Tuning a minibinder against a bacterial DUF192 protein

The target is a bacterial DUF192 domain-containing protein, and the sequence used here may represent just one domain of it.

Target sequence: MSRFFSGSIAACISLLAFGLPACSAEPRVIISTKSGAERAIHVEIADTPAKRELGLQHRRELGDDRGMLFLFPAEAVQTFWMKNTPISLDMIFIGGDRKIVGIVQQAVPYSTATLSVGAPSQFVLEIKGGLASAKGIEVGNGVRFEGISTEGIKQ

The site is made almost entirely of loops. It centres on the target stretch from Q105 to L115, along with the strand residue V104 and the loop residues M82, K83, N84 and S88. All complexes described here are computer models, so every binding outcome is a prediction rather than a measurement.

The starting minibinder has 71 residues: NNADGSPGERLRLFRKKVRFLARQLEAAYEQYLELLEEAPGDAEEITDLFIGVLEFIARQLRRAYEALTAQ

A model of the two together, with the target as the first chain:
């Protein structure tokens, strides 16, 4: 039973020994608030139609610094919903210029009503409902992506 | 003059929030019925999830009422 831990640890050590980037470099979204604070969100990536459709469905927990980043191949008015989604989410809509263009706060769990902000976006960040307000995240904030490729996004 | 926070503006925002929550509740109830049809063996769990939706909406309404009456 304890023997299974060695494989994962050895892989990380081997990567570091060859001078490769640390294997712990996970995808993050960094939001610069008006106060000058930077908010880091560790994200799962939804960069295919199937992943975007699944989203955070069935997810019963989401950490305070965790989320999902949806990547679209082009700017458009994006529509979202809370189908099969048991926790409330804040949906942060980000333009292709990496500025926040709109936020849906405290989306109602399980609601199949469509949600949008009416402005075009290319990326959408979903985090636990209430955290956008708690973290001071607002329309107009700039966003950086770390460990995230935005090239070759599938339709 | 800036009218943000006026009694009339607070009432307008409250009505908007209540209508939004009502529409969201209707759509959540439709999914609840669909889930019950699709998985009748999970009815207790599915019903508990919908009760959670009702409790969430109640908390949102309480917060909206507090904002309406705050000043």
């Amino acid at each position: 039973m304890s023997r299974f831990f060695s494989g994962s640890i050895a892989a990380c050590i081997s990567l570091l020994a060859f001078g490769l980037p640390a294997c712990s470099a996970e995808p993050r979204v960094i939001i610069s608030t008006k106060s000058g604070a930077e908010r880091a969100i560790h994200v799962e990536i939804a960069d295919t139609p199937a992943k975007r459709e699944l989203g955070l469905q069935h997810r019963r927990e989401l950490g305070d610094d965790r989320g999902m980043l949806f990547l679209f191949p082009a700017e458009a008015v994006q529509t979202f919903w809370m189908k099969n989604t048991p926790i409330s989410l804040d949906m942060i809509f980000i333009g292709g210029d990496r500025k926040i263009v709109g936020i849906v706060q405290q989306a109602v769990p399980y609601s199949t009503a469509t949600l949008s902000v009416g402005a075009p976006s290319q990326f959408v960040l979903e985090i636990k409902g209430g955290l956008a307000s708690a973290k001071g995240i607002e329309v107009g904030n700039g966003v950086r992506f770390e460990g995230i490729s935005t090239e070759g996004i599938k339709q | 003059n800036n009218a943000d926070g006026s009694p009339g503006e607070r009432l307008r925002l409250f009505r908007k929030k209540v209508r939004f929550l009502a529409r969201q509740l209707e759509a959540a109830y439709e999914q609840y019925l669909e889930l019950l049809e699709e998985a009748p063996g999970d009815a207790e769990e599915i019903t508990d999830l919908f009760i959670g939706v009702l409790e969430f909406i109640a908390r949102q309404l309480r917060r909206a009422y507090e904002a309406l009456t705050a000043q």

Two binder helices face the site. On helix 1, F20 meets target L115, Q24 hydrogen bonds to target S111, A27 and A28 lie along target residues 110 to 113, Q31 hydrogen bonds to target N84, and L35 touches target Y110. Helix 2 sets L49, V53, F56, I57 and Q60 against a surface formed by target S88, Q106, V108, P109 and Y110. Each candidate is built on the best design so far, the incumbent, and compared with it. All substitutions are in the binder.

Candidate 1 combines A27H with V53F and is predicted to diminish binding sharply. In the incumbent, A27 nestles against target S111, T112 and A113, while V53 rests on target P109. With rings at both positions, the binder has no reliable placement. Crowding is a reasonable guess, though either substitution could be responsible.

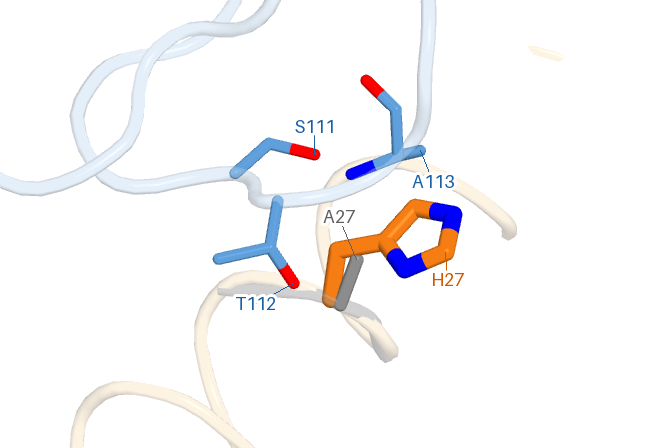
A27H laid onto the earlier design's pose, with the old side chain gray, the new one orange, and target S111, T112 and A113 blue. These views use one predicted model apiece and draw its polar contacts as dashes; the discussion ignores those that don't recur across predictions.

Candidate 2 carries Q31N and V53Y, and predicted binding is greatly reduced. Q31 normally lies against target K83, Y110 and T112 and hydrogen bonds to both the backbone and side chain of target N84. Asparagine keeps the amide but may fall short of N84, and tyrosine may be too large beside target P109. No dependable complex emerges, and the two effects cannot be separated.

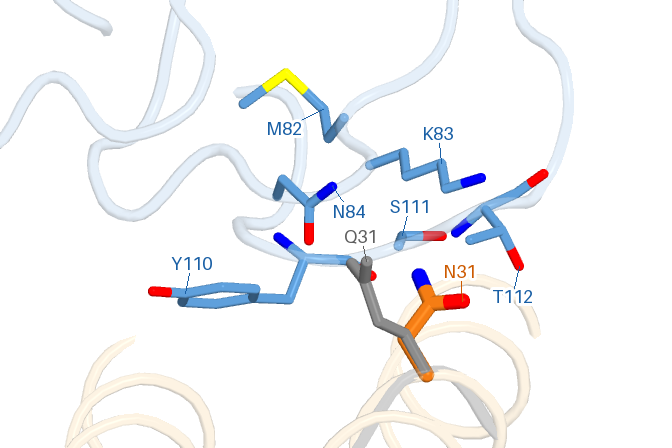
Q31N overlaid on the earlier pose, among target residues including K83, N84 and Y110.

Candidate 3, F56Y with R63D, is predicted to impair binding severely. F56 spans target S88, Q106, V108 and P109, whereas R63 only grazes Q106. The variant's position on the target is uncertain. Burying a new hydroxyl could be costly, but the charge reversal at position 63 may also contribute.

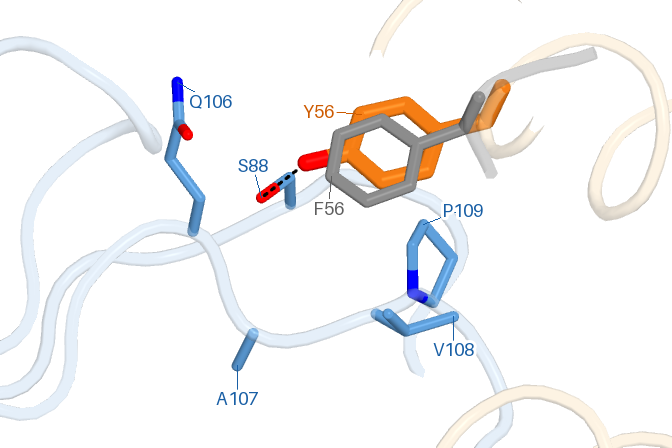
F56Y beside target S88, Q106, A107, V108 and P109.

Candidate 4 pairs L35M with R63Q, and predicted binding is improved. Methionine touches target Y110 just as leucine does, while Q63 gives up arginine's faint contact with target Q106 and finds no lasting partner. These contacts do not explain the gain or show which substitution supplies it. Both carry forward into the new incumbent.

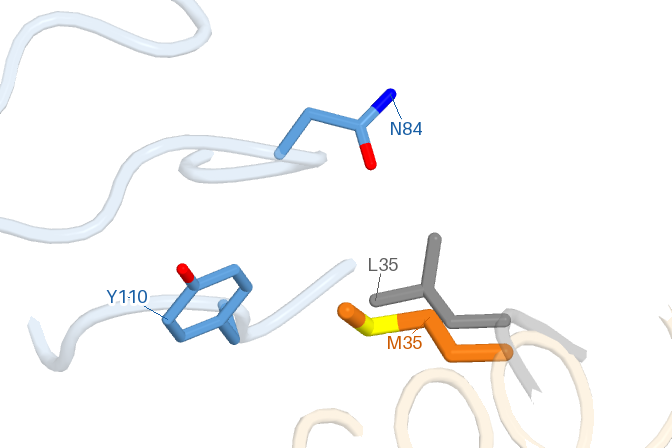
L35M with target N84 and Y110.

Candidate 5 introduces V53W and F56W, which together are predicted to diminish binding greatly. In the incumbent, V53 contacts target P109 and Y110, and F56 shares P109 from one helical turn away. Two tryptophans so close together may be more than this surface can accommodate, and the model finds no convincing arrangement for them.

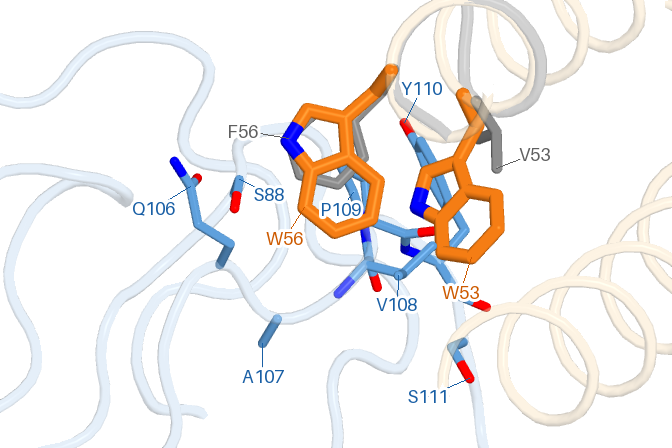
F56W and V53W superimposed on the earlier pose, facing target S88 and Q106 through S111.

Candidate 6, I57V, is predicted to boost binding. Isoleucine sits against target V108, and valine, one carbon smaller, only brushes it. Elsewhere, a salt bridge between binder E45 and target R60 disappears. Lost contacts are no obvious source of improvement, although a smaller hydrophobic residue might let helix 2 settle more comfortably. V57 joins the incumbent.

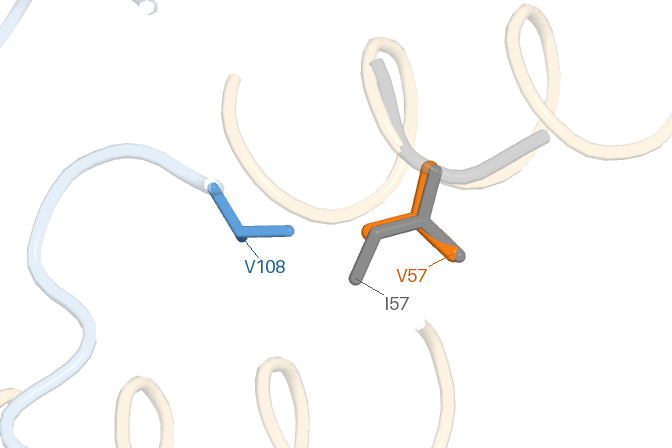
I57V next to target V108.

With L49Y in candidate 7, predicted binding is reduced. Both leucine and tyrosine lie against target Y110, so the contact survives and does not itself account for the decline. Two aromatic rings need a suitable geometry to pair well, and leucine may simply fit this spot better. L49 stays.

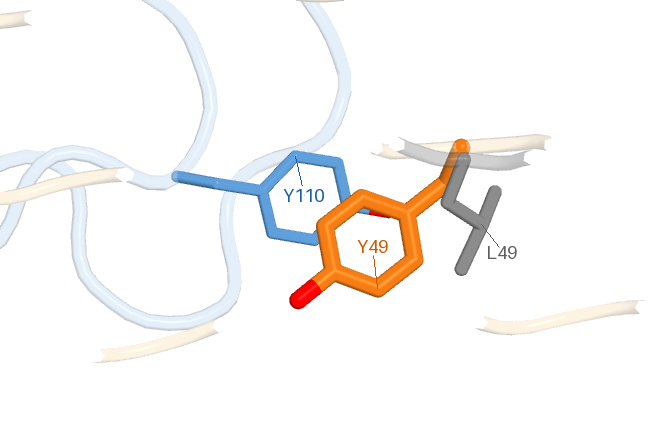
L49Y alongside target Y110.

Candidate 8 makes Q24M and Q31I, and it is predicted to impair binding heavily. Q24 touches target V108, S111 and L115 and hydrogen bonds to S111, while Q31 supplies the bonds to target N84. Neither hydrophobic replacement can reproduce an amide's hydrogen bonding, and the binder no longer docks reliably. The missing polar groups are a plausible cause, though the pair does not reveal how much each glutamine matters.

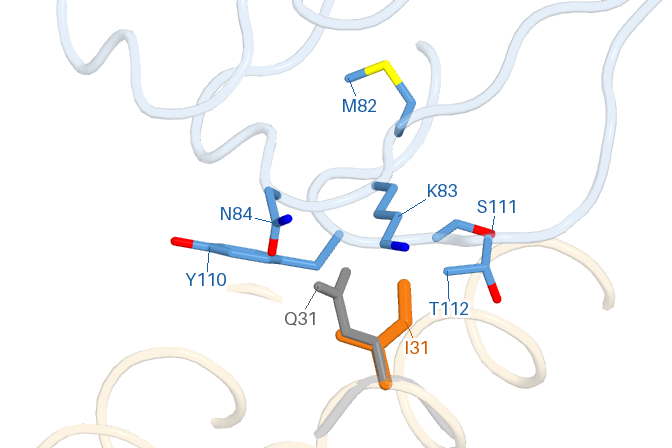
Q31I placed on the earlier pose, with target M82 through N84 and Y110 through T112.

Candidate 9 brings together A27V and Q60T, and predicted binding is much reduced. The original residues contact target S111 through A113 and target Q106, respectively, but the variant yields no trustworthy complex. Both replacements branch at the beta carbon, which adds bulk near the backbone and is generally less favorable in a helix. Either could be the problem.

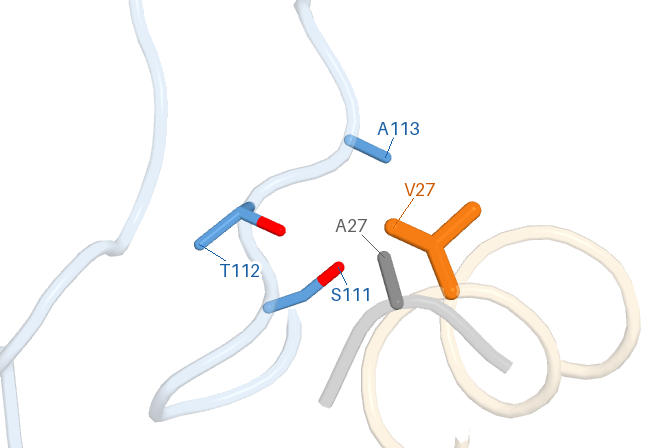
A27V opposite target S111, T112 and A113.

Candidate 10 has A27Q alone and is predicted to diminish binding. Glutamine retains alanine's contacts with target S111, T112 and A113, keeps the backbone hydrogen bond to T112, and adds another hydrogen bond to that residue. The extra bond apparently fails to repay the cost of fitting a long, flexible side chain against the loop.

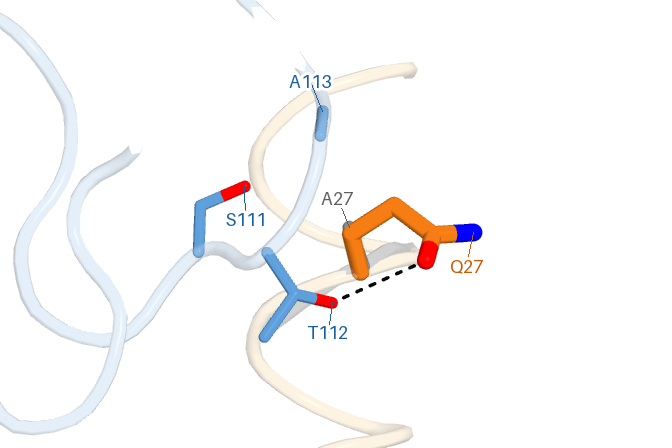
A27Q with target S111, T112 and A113.

For candidate 11, V57R, predicted binding is sharply reduced. The incumbent's valine makes light contact with target V108, while the arginine variant has no well-defined binding mode. A long, charged side chain probably suits this nonpolar spot poorly, which would agree with valine being preferred even to isoleucine.

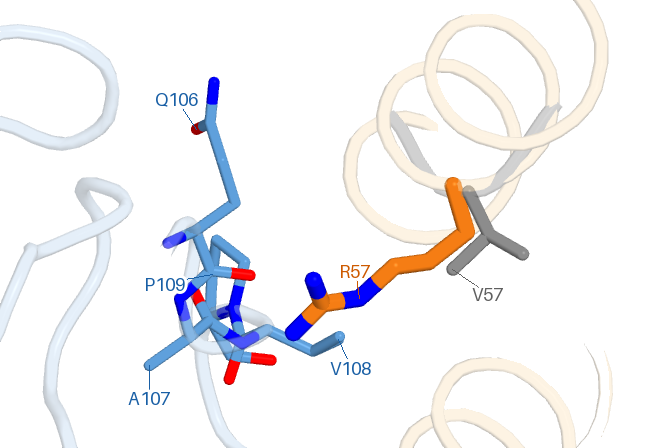
V57R mapped onto the earlier pose, near target Q106 through P109.

Candidate 12, A28E, is predicted to impair binding greatly. Alanine's methyl group tucks against target Y110 and S111, and with glutamate there the binder cannot be placed with any certainty. The likely difficulty is that glutamate needs both more room and access to water or a partner for its charge.

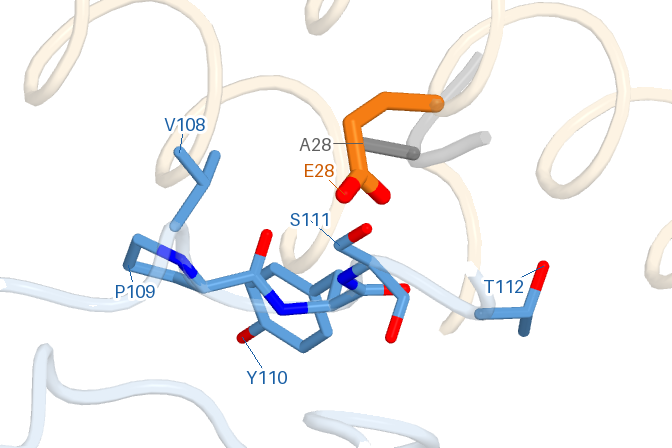
A28E beside the target stretch from V108 to T112.

Candidate 13 substitutes A27D, and predicted binding is severely reduced. No credible complex replaces alanine's close fit against target S111 through A113. Aspartate is smaller than glutamine yet fares worse, so size cannot be the whole story. A charge held close to the target loop and aspartate's weak preference for helices may both count against it.

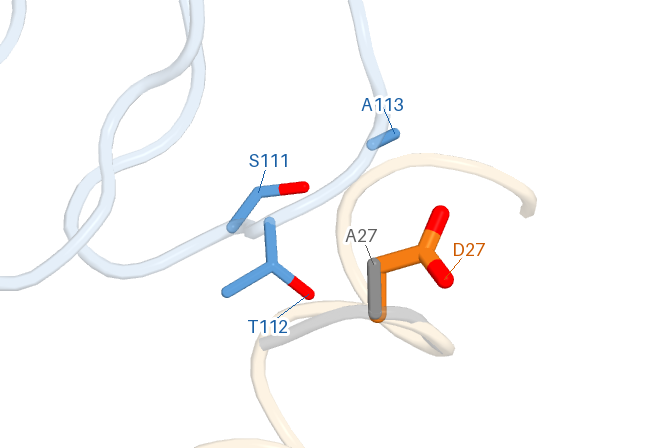
A27D facing target S111, T112 and A113.

Candidate 14, A27G, is predicted to improve binding. Alanine's side-chain packing goes away, but glycine forms a hydrogen bond directly between its backbone and that of target T112. Binder R23 gains hydrogen bonds to the backbone and side chain of target T114, and Q31 regains contact with target Y110. In exchange, Q24 loses a hydrogen bond to target S111, and Q31 stops touching T112. Removing the methyl group seems to let helix and loop sit closer, enough to outweigh glycine's usual cost in a helix. G27 becomes part of the incumbent.

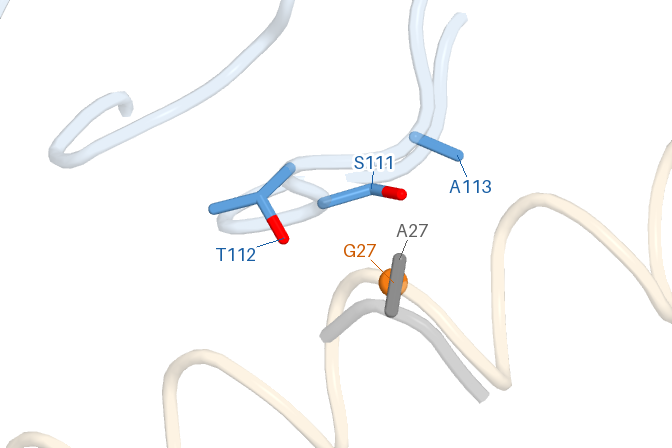
A27G with target S111, T112 and A113.

Candidate 15 carries Q60L, and predicted binding is essentially unchanged. Leucine leans on target Q106 as glutamine does, which suggests that this contact does not depend on the binder's amide. The incumbent keeps Q60.

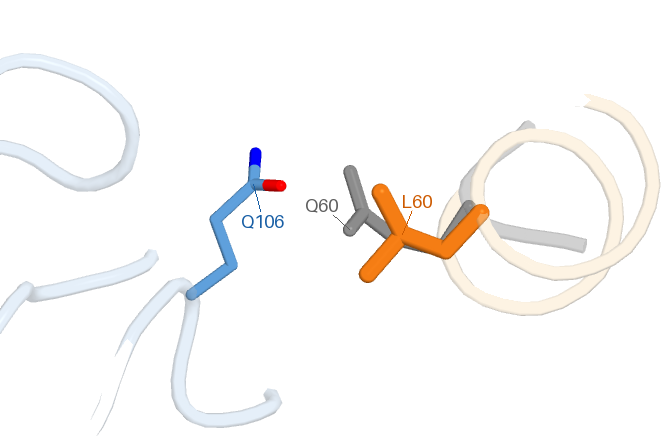
Q60L next to target Q106.

Candidate 16, G27L, is predicted to diminish binding steeply. Glycine allows a backbone-to-backbone bond with target T112, whereas leucine leaves the binder without a reliable position. Its bulky, forked side chain presumably holds the helix away from the loop and, unlike glutamine, offers no hydrogen bond in return.

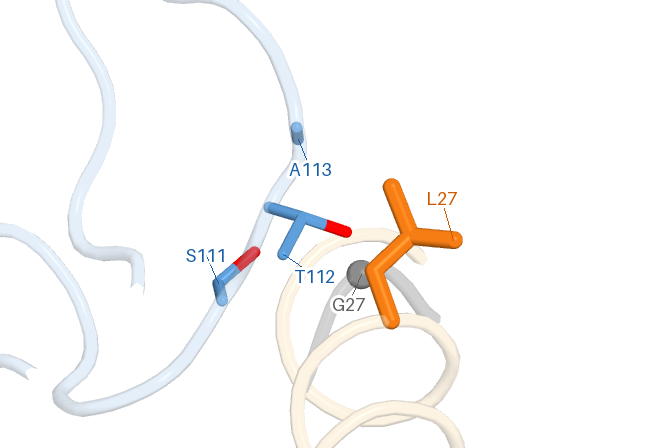
G27L opposite target S111, T112 and A113.

The best design overall is candidate 14, which differs from the start by A27G, L35M, I57V and R63Q. Its predicted binding is greatly improved over the starting design, and its interface is modeled with confidence.

Final sequence: NNADGSPGERLRLFRKKVRFLARQLEGAYEQYLEMLEEAPGDAEEITDLFIGVLEFVARQLRQAYEALTAQ

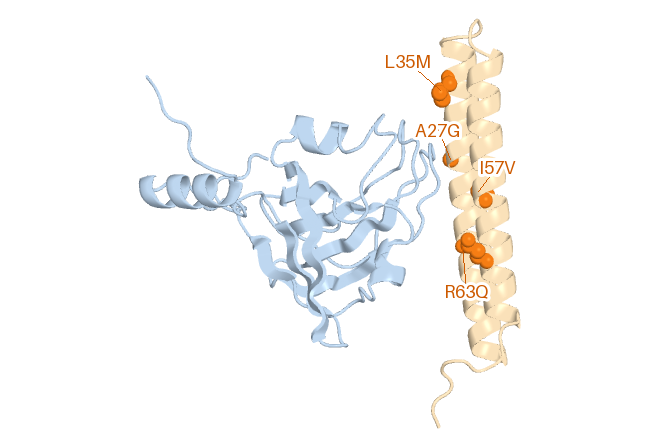
The whole final complex, with the target pale blue, the binder pale orange and the side chains that differ from the start as orange spheres.

For this target, the predictions favor a helix 1 that lies close against the loop from S111 to T114. Binder position 27 does best with glycine, followed by alanine. Glutamine is a step down despite its extra hydrogen bond, and aspartate and leucine are much worse. Neighboring position 28 strongly prefers alanine to glutamate. Around these small residues, the best model has polar ones, with R23 bonding to target T114, Q24 to target S111 and Q31 to target N84, while F20 covers target V104 and L115. Keeping both glutamines is prudent, although the evidence for them comes from paired substitutions. M35 and Q63 are likewise supported only as a pair, and neither is among the final contacts.

On helix 2, the predictions favor moderately sized hydrophobic side chains: L49 on target Y110, V53 on target P109 and Y110, F56 across target S88, Q106, V108 and P109, and V57 on target V108. Position 60 accepts either glutamine or leucine. The models argue against tyrosine at 49 and arginine at 57, and every paired substitution that enlarges 53 or 56 fares badly. Above all, they favor keeping extra bulk and charge away from the places where the helices meet the target loop.